# Side-chain swaps in a nanobody against TehB

The target is the S-adenosyl-L-methionine-dependent methyltransferase TehB from Clostridia.

Target sequence: MKIEERYKKRYKTGDTPWDIGKPDFNLIQTVSTMAITPCKTLDIGCGTGDNSIWLAQNSFDVIGIDTSETAIQNAVEKASKANLKCTFIMLDFLTNKIDGAPFGFAFDRGCFHSLNTDEARKSFAENVAAHLENYGLWLSIIGNADEQRDRPGPPQLAARDIVNAVESHFEILSLVSSYFGSNSPTPPRAWVCLMRKRHFA

Starting nanobody, numbered sequentially: QVQLVESGGGLVRTGGSLRLSCAASGSGINIVAWKWYRQAPGLQREWIATITSDDIIKYASSVEGRFTGSRENEETVYLYLNNLEPEDTAVYYCEVYNLSDHEPYWGQGTQVTVSS

All structures and binding effects here are computed rather than measured, and may be mistaken.

## The CDR2 and CDR3 contacts

Trial 1. Think of K58P as a large predicted downgrade to binding. In the template, the best design so far, CDR2 Lys58 hydrogen-bonds to the backbone of target Ala35 and packs against Ala35 and Thr37 in a target loop. With proline, no reliable complex emerges. Proline cannot donate that bond and restricts the binder's backbone, either of which could account for the loss.

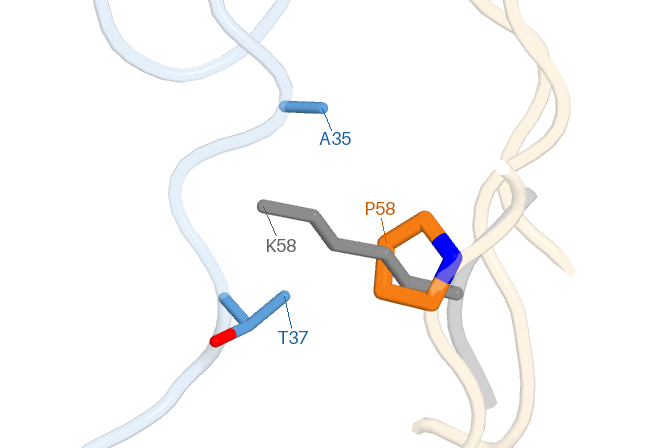
The K58P swap beside target Ala35 and Thr37, with the old side chain in gray, the new one in orange and target residues in blue. Throughout, dashed lines are the polar contacts of just the one model drawn; the description keeps to bonds found in a majority of the models.

Trial 2. Y97N is predicted to weaken binding to the target greatly. CDR3 Tyr97 lies against the target's helical Ile28, Gln29 and Ser32, and hydrogen-bonds to Gln29. The asparagine variant cannot be placed with confidence. Its amide can form hydrogen bonds, but probably lacks the reach and surface to replace the ring.

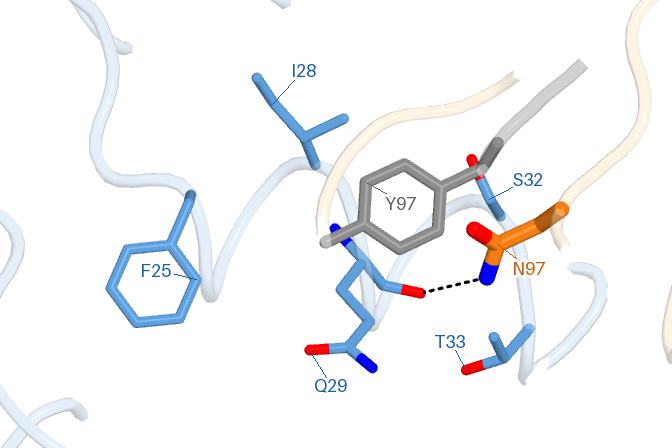
Y97N with target Phe25, Ile28, Gln29, Ser32 and Thr33.

Trial 3. What Y97M produces, by prediction, is much weaker binding. Methionine is long and hydrophobic, yet gives no dependable binding geometry in place of Tyr97. Hydrophobic bulk alone seems insufficient against the target helix, where tyrosine offers both a flat face and a hydrogen bond to Gln29.

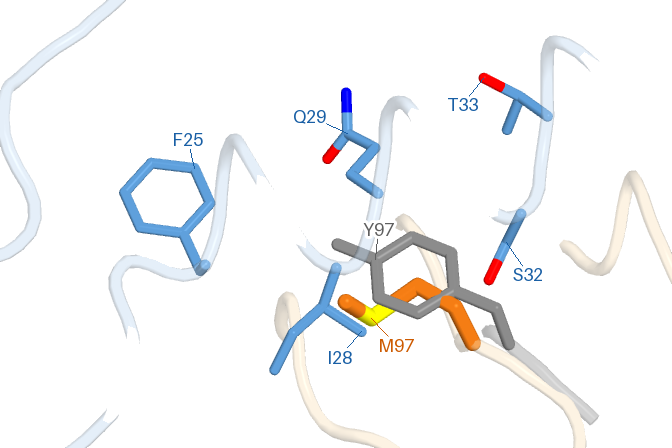
Y97M with target Phe25, Ile28, Gln29, Ser32 and Thr33.

Trial 4. For the P104R variant, we'd expect binding to be far weaker than the template's. CDR3 Pro104 only grazes target Ile28, and the arginine variant's position on the target is uncertain. So light a contact hardly explains the loss. Proline may help shape CDR3, or a large charged group may fit poorly near the isoleucine.

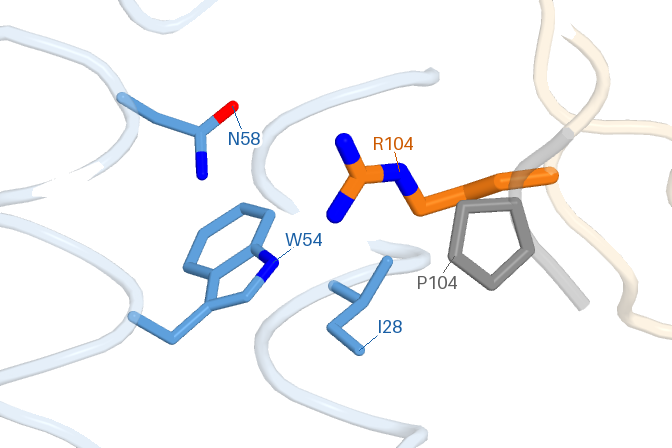
P104R with target Ile28, Trp54 and Asn58.

Trial 5. The L99H variant is predicted to lose affinity for the target. CDR3 Leu99 packs against target Gln29, whereas histidine hydrogen-bonds to it. Elsewhere, framework Gln44 loses its hydrogen bond to the backbone of target Asn83. The new polar contact apparently does not repay the loss of leucine's packing and the more distant bond.

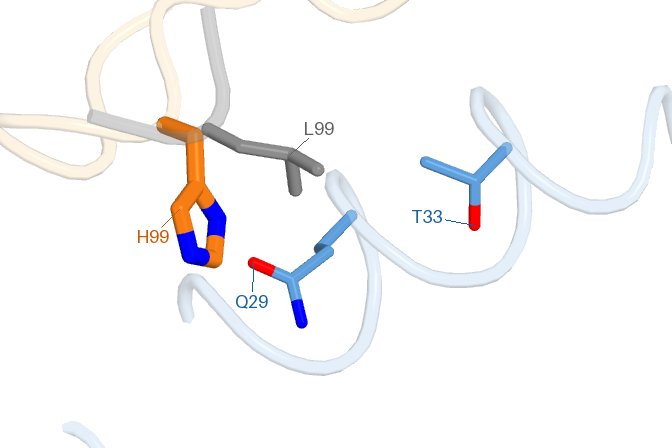
L99H with target Gln29 and Thr33.

Trial 6. Following E95L, this binder is expected to bind the target much less tightly. Glu95, at the base of CDR3, makes only marginal contact with target Asn58, and the leucine variant yields no trustworthy complex. The contacts leave this unexplained, though removing a charge could disturb neighbouring binder side chains.

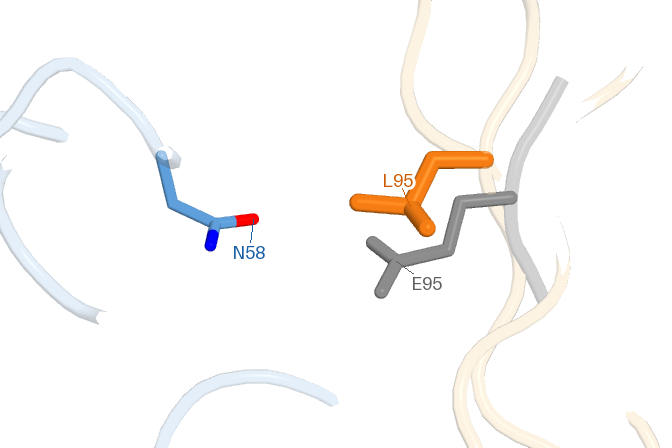
E95L with target Asn58.

## Across the target's helix and adjoining loop

Trial 7. Think of K58A as a major downgrade to predicted binding. Alanine removes the amine and most of the chain that binder Lys58 presents to target Ala35 and Thr37, and no convincing arrangement is found. Since alanine lacks proline's backbone constraint, the lysine side chain itself appears to matter.

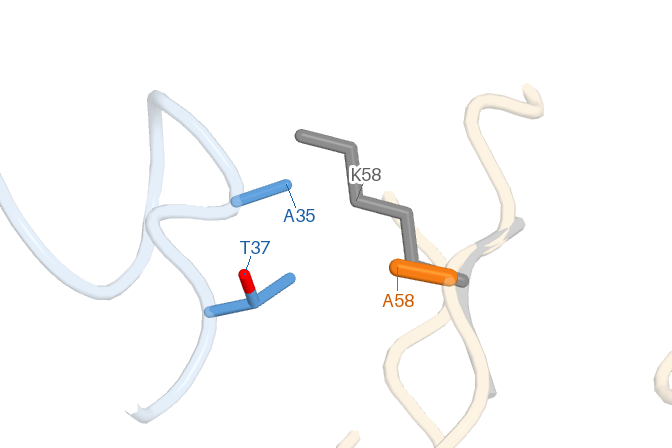
K58A with target Ala35 and Thr37.

Trial 8. Y97T sharply weakens predicted binding to the target. Threonine retains a hydroxyl but holds it close to the backbone, and the variant has no well-defined fit. As with asparagine and methionine, the likely shortfall is that it cannot both cover target Ile28, Gln29 and Ser32 and bond to Gln29 as Tyr97 does.

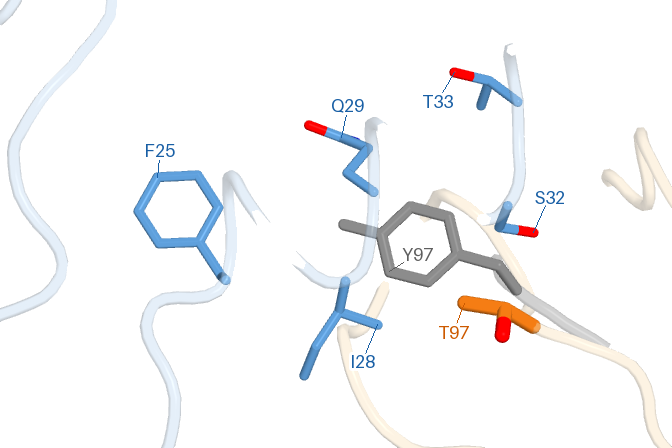
Y97T with target Phe25, Ile28, Gln29, Ser32 and Thr33.

Trial 9. What K35H produces in the model is weaker binding. CDR1 Lys35 rests against target Ser32, while the histidine variant's contacts cannot be assigned reliably. Histidine is shorter, stiffer and mostly uncharged, so this site may call for reach, positive charge or both.

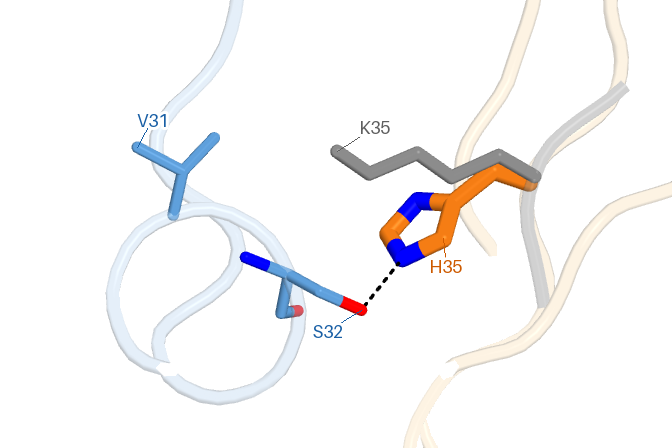
K35H with target Val31 and Ser32.

Trial 10. For the H102R variant, we'd expect binding to be stronger than the template's. CDR3 His102 packs against target Phe25 and hydrogen-bonds to Gln29, and arginine keeps only the Phe25 contact. Elsewhere, framework Arg45 gains a hydrogen bond to the backbone of target Gln57, and binder Lys35 eases away from target Ser32. Arginine's flat, charged end suits aromatic rings, which may explain the gain, although the wider adjustment could also contribute. H102R is carried into the template.

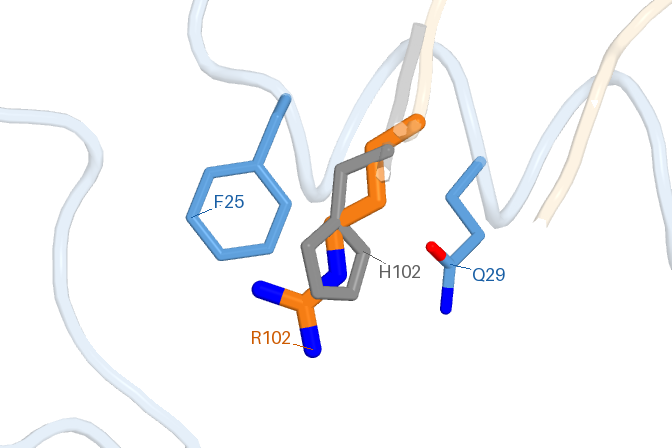
H102R with target Phe25 and Gln29.

## The CDR2 edge and the Gln29 patch

Trial 11. The T52L variant is expected to lose affinity relative to the new template. CDR2 Thr52 brushes target Ser32, Thr33 and Ala35, whereas leucine packs against Ala35. The firmer contact brings no benefit, perhaps because a small polar residue fits this partly polar edge better than a larger hydrophobic one.

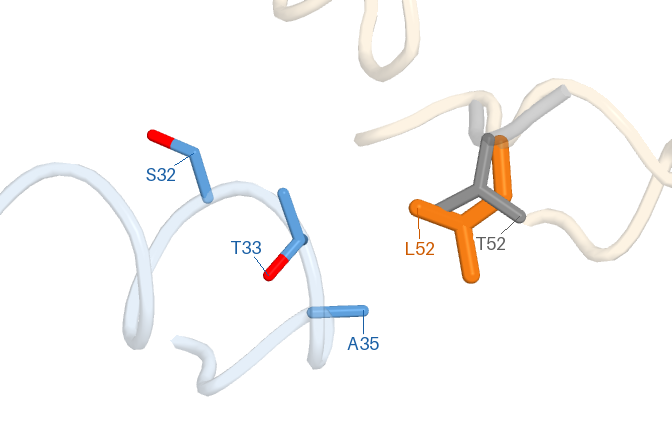
T52L with target Ser32, Thr33 and Ala35, the old binder laid onto the new pose.

Trial 12. Following K58Y, this binder is predicted to bind far less tightly. Tyrosine offers bulk and a hydrogen-bond donor in place of binder Lys58, yet no credible complex results. Together with proline and alanine, this suggests that the target loop at Ala35 and Thr37 favors a slender, flexible chain ending in a charged donor.

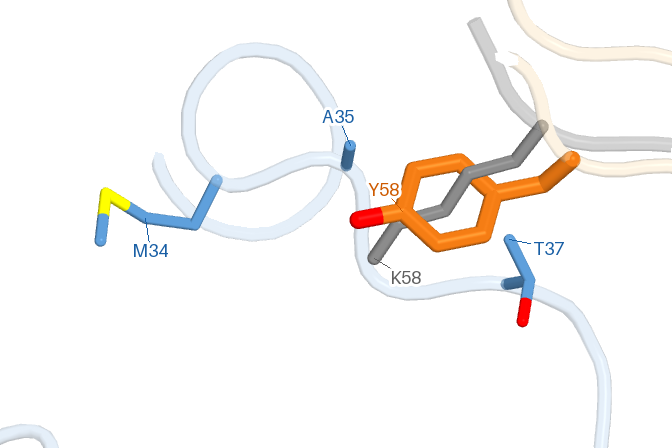
K58Y with target Met34, Ala35 and Thr37.

Trial 13. Think of Y97N, now made alongside binder Arg102, as a steep predicted downgrade again. Tyr97 still covers target Ile28, Gln29 and Ser32 and bonds to Gln29 in this template, and the asparagine variant's placement remains unresolved. The arginine does not appear to make the tyrosine dispensable.

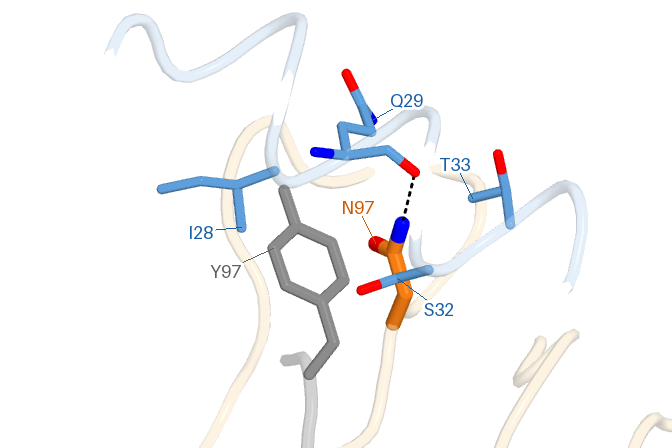
Y97N with target Ile28, Gln29, Ser32 and Thr33.

Trial 14. T52I is computed to weaken binding severely. Isoleucine keeps the branching of binder Thr52 but replaces its hydroxyl with hydrocarbon, and the light contacts with target Ser32, Thr33 and Ala35 give way to an uncertain fit. Both swaps here argue against added hydrophobic bulk, although the contacts do not show why isoleucine fares worse than leucine.

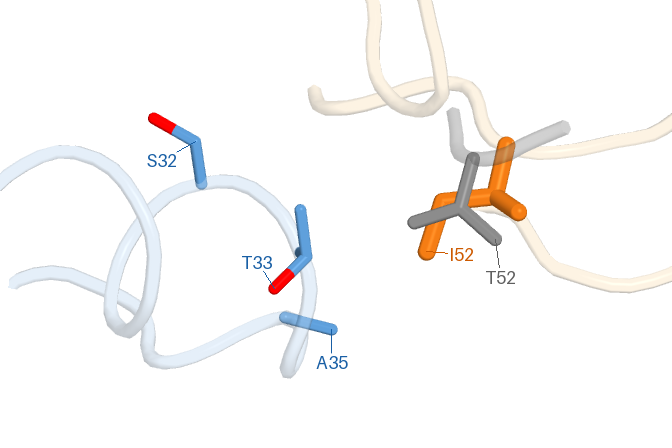
T52I with target Ser32, Thr33 and Ala35.

Trial 15. What L99Y produces, where the target is concerned, is weaker predicted binding. Tyrosine packs against target Gln29 just as binder Leu99 does, so the contacts offer no clear cause. Taken with histidine, the result suggests that an aliphatic side chain suits this spot better than a polar aromatic ring.

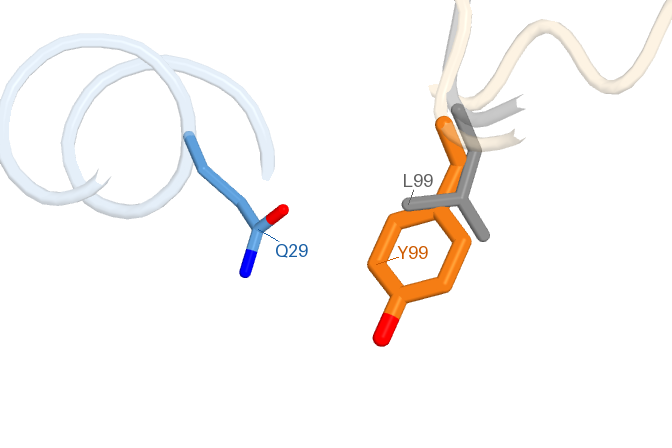
L99Y with target Gln29.

## The CDR1 contacts

Trial 16. For the K35R variant, we'd expect tighter binding than the template's. In this template, binder Lys35 only skims target Val31 and Ser32. Arginine hydrogen-bonds to both Ser32 and Asn58, linking separate helical stretches of the target. It keeps the positive charge while adding reach and donor groups, which plausibly explains why it outperforms both lysine and histidine. K35R joins H102R in the template.

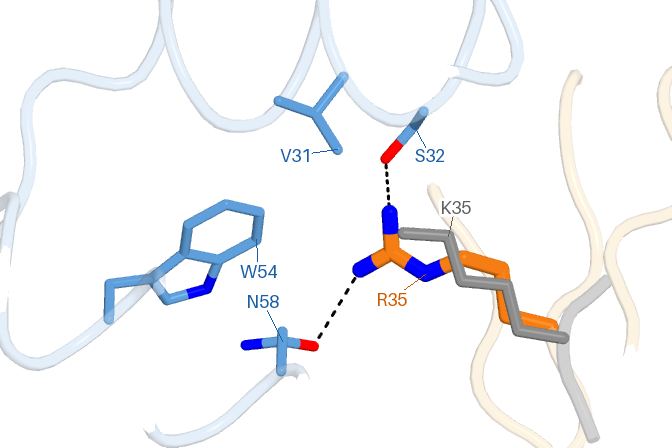
K35R with target Val31, Ser32, Trp54 and Asn58.

Trial 17. The V32N variant is predicted to lose a great deal of affinity. CDR1 Val32 packs against target Thr33, and with asparagine the binder has no secure placement. A polar amide is probably a poor substitute for valine's compact hydrophobic surface, and may also alter the loop's shape.

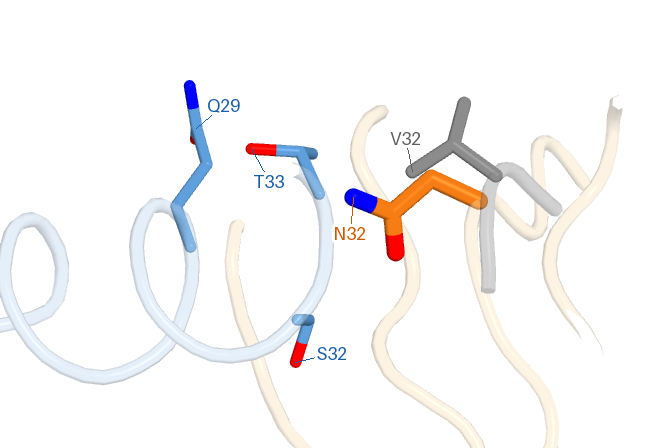
V32N with target Gln29, Ser32 and Thr33.

## The interface as a whole

The best design overall is K35R/H102R. Its predicted binding is far better than the starting nanobody's, and its modelled interface is moderately confident.

Final sequence: QVQLVESGGGLVRTGGSLRLSCAASGSGINIVAWRWYRQAPGLQREWIATITSDDIIKYASSVEGRFTGSRENEETVYLYLNNLEPEDTAVYYCEVYNLSDREPYWGQGTQVTVSS

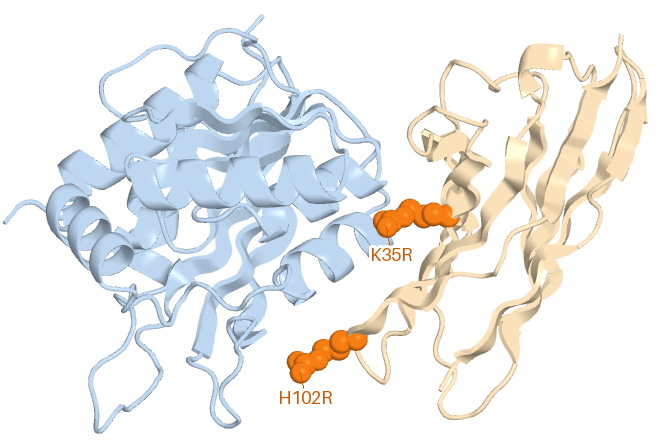
The final complex, with the target in pale blue, the binder in pale orange and the side chains that differ from the start as orange spheres.

Along the target helix from Phe25 to Thr33, the predictions favor binder Tyr97 for its broad ring and its hydrogen bond to Gln29. Around it, they favor aliphatic Leu99 against target Gln29, compact Val32 against Thr33 and Pro104, which in the final model packs against Ile28. Long, positively charged binder side chains are preferred at three sites: Arg102 against target Phe25, Arg35 bonding to Ser32 and Asn58, and Lys58 bonding to the Ala35 backbone while resting on Thr37.

The binder's framework also carries part of the modelled interface, though it is untested by swaps. Tyr37 bonds to target Asn58 and Gln44 to the backbone of target Asn83. The backbones of Arg45 and Trp47 bond to target Ser59, and Trp47 covers target Thr37 and Pro38. In the CDRs, the likewise untested Ala33 and Thr50 lie against target Ser32 and Ala35, respectively.

In the binder, the predictions argue against replacing Tyr97 or Lys58, placing polar rings at 35 or 99, putting an amide at 32, or adding hydrophobic bulk at 52. They also favor keeping Glu95 and Pro104, since even a lightly contacting residue can be costly to change.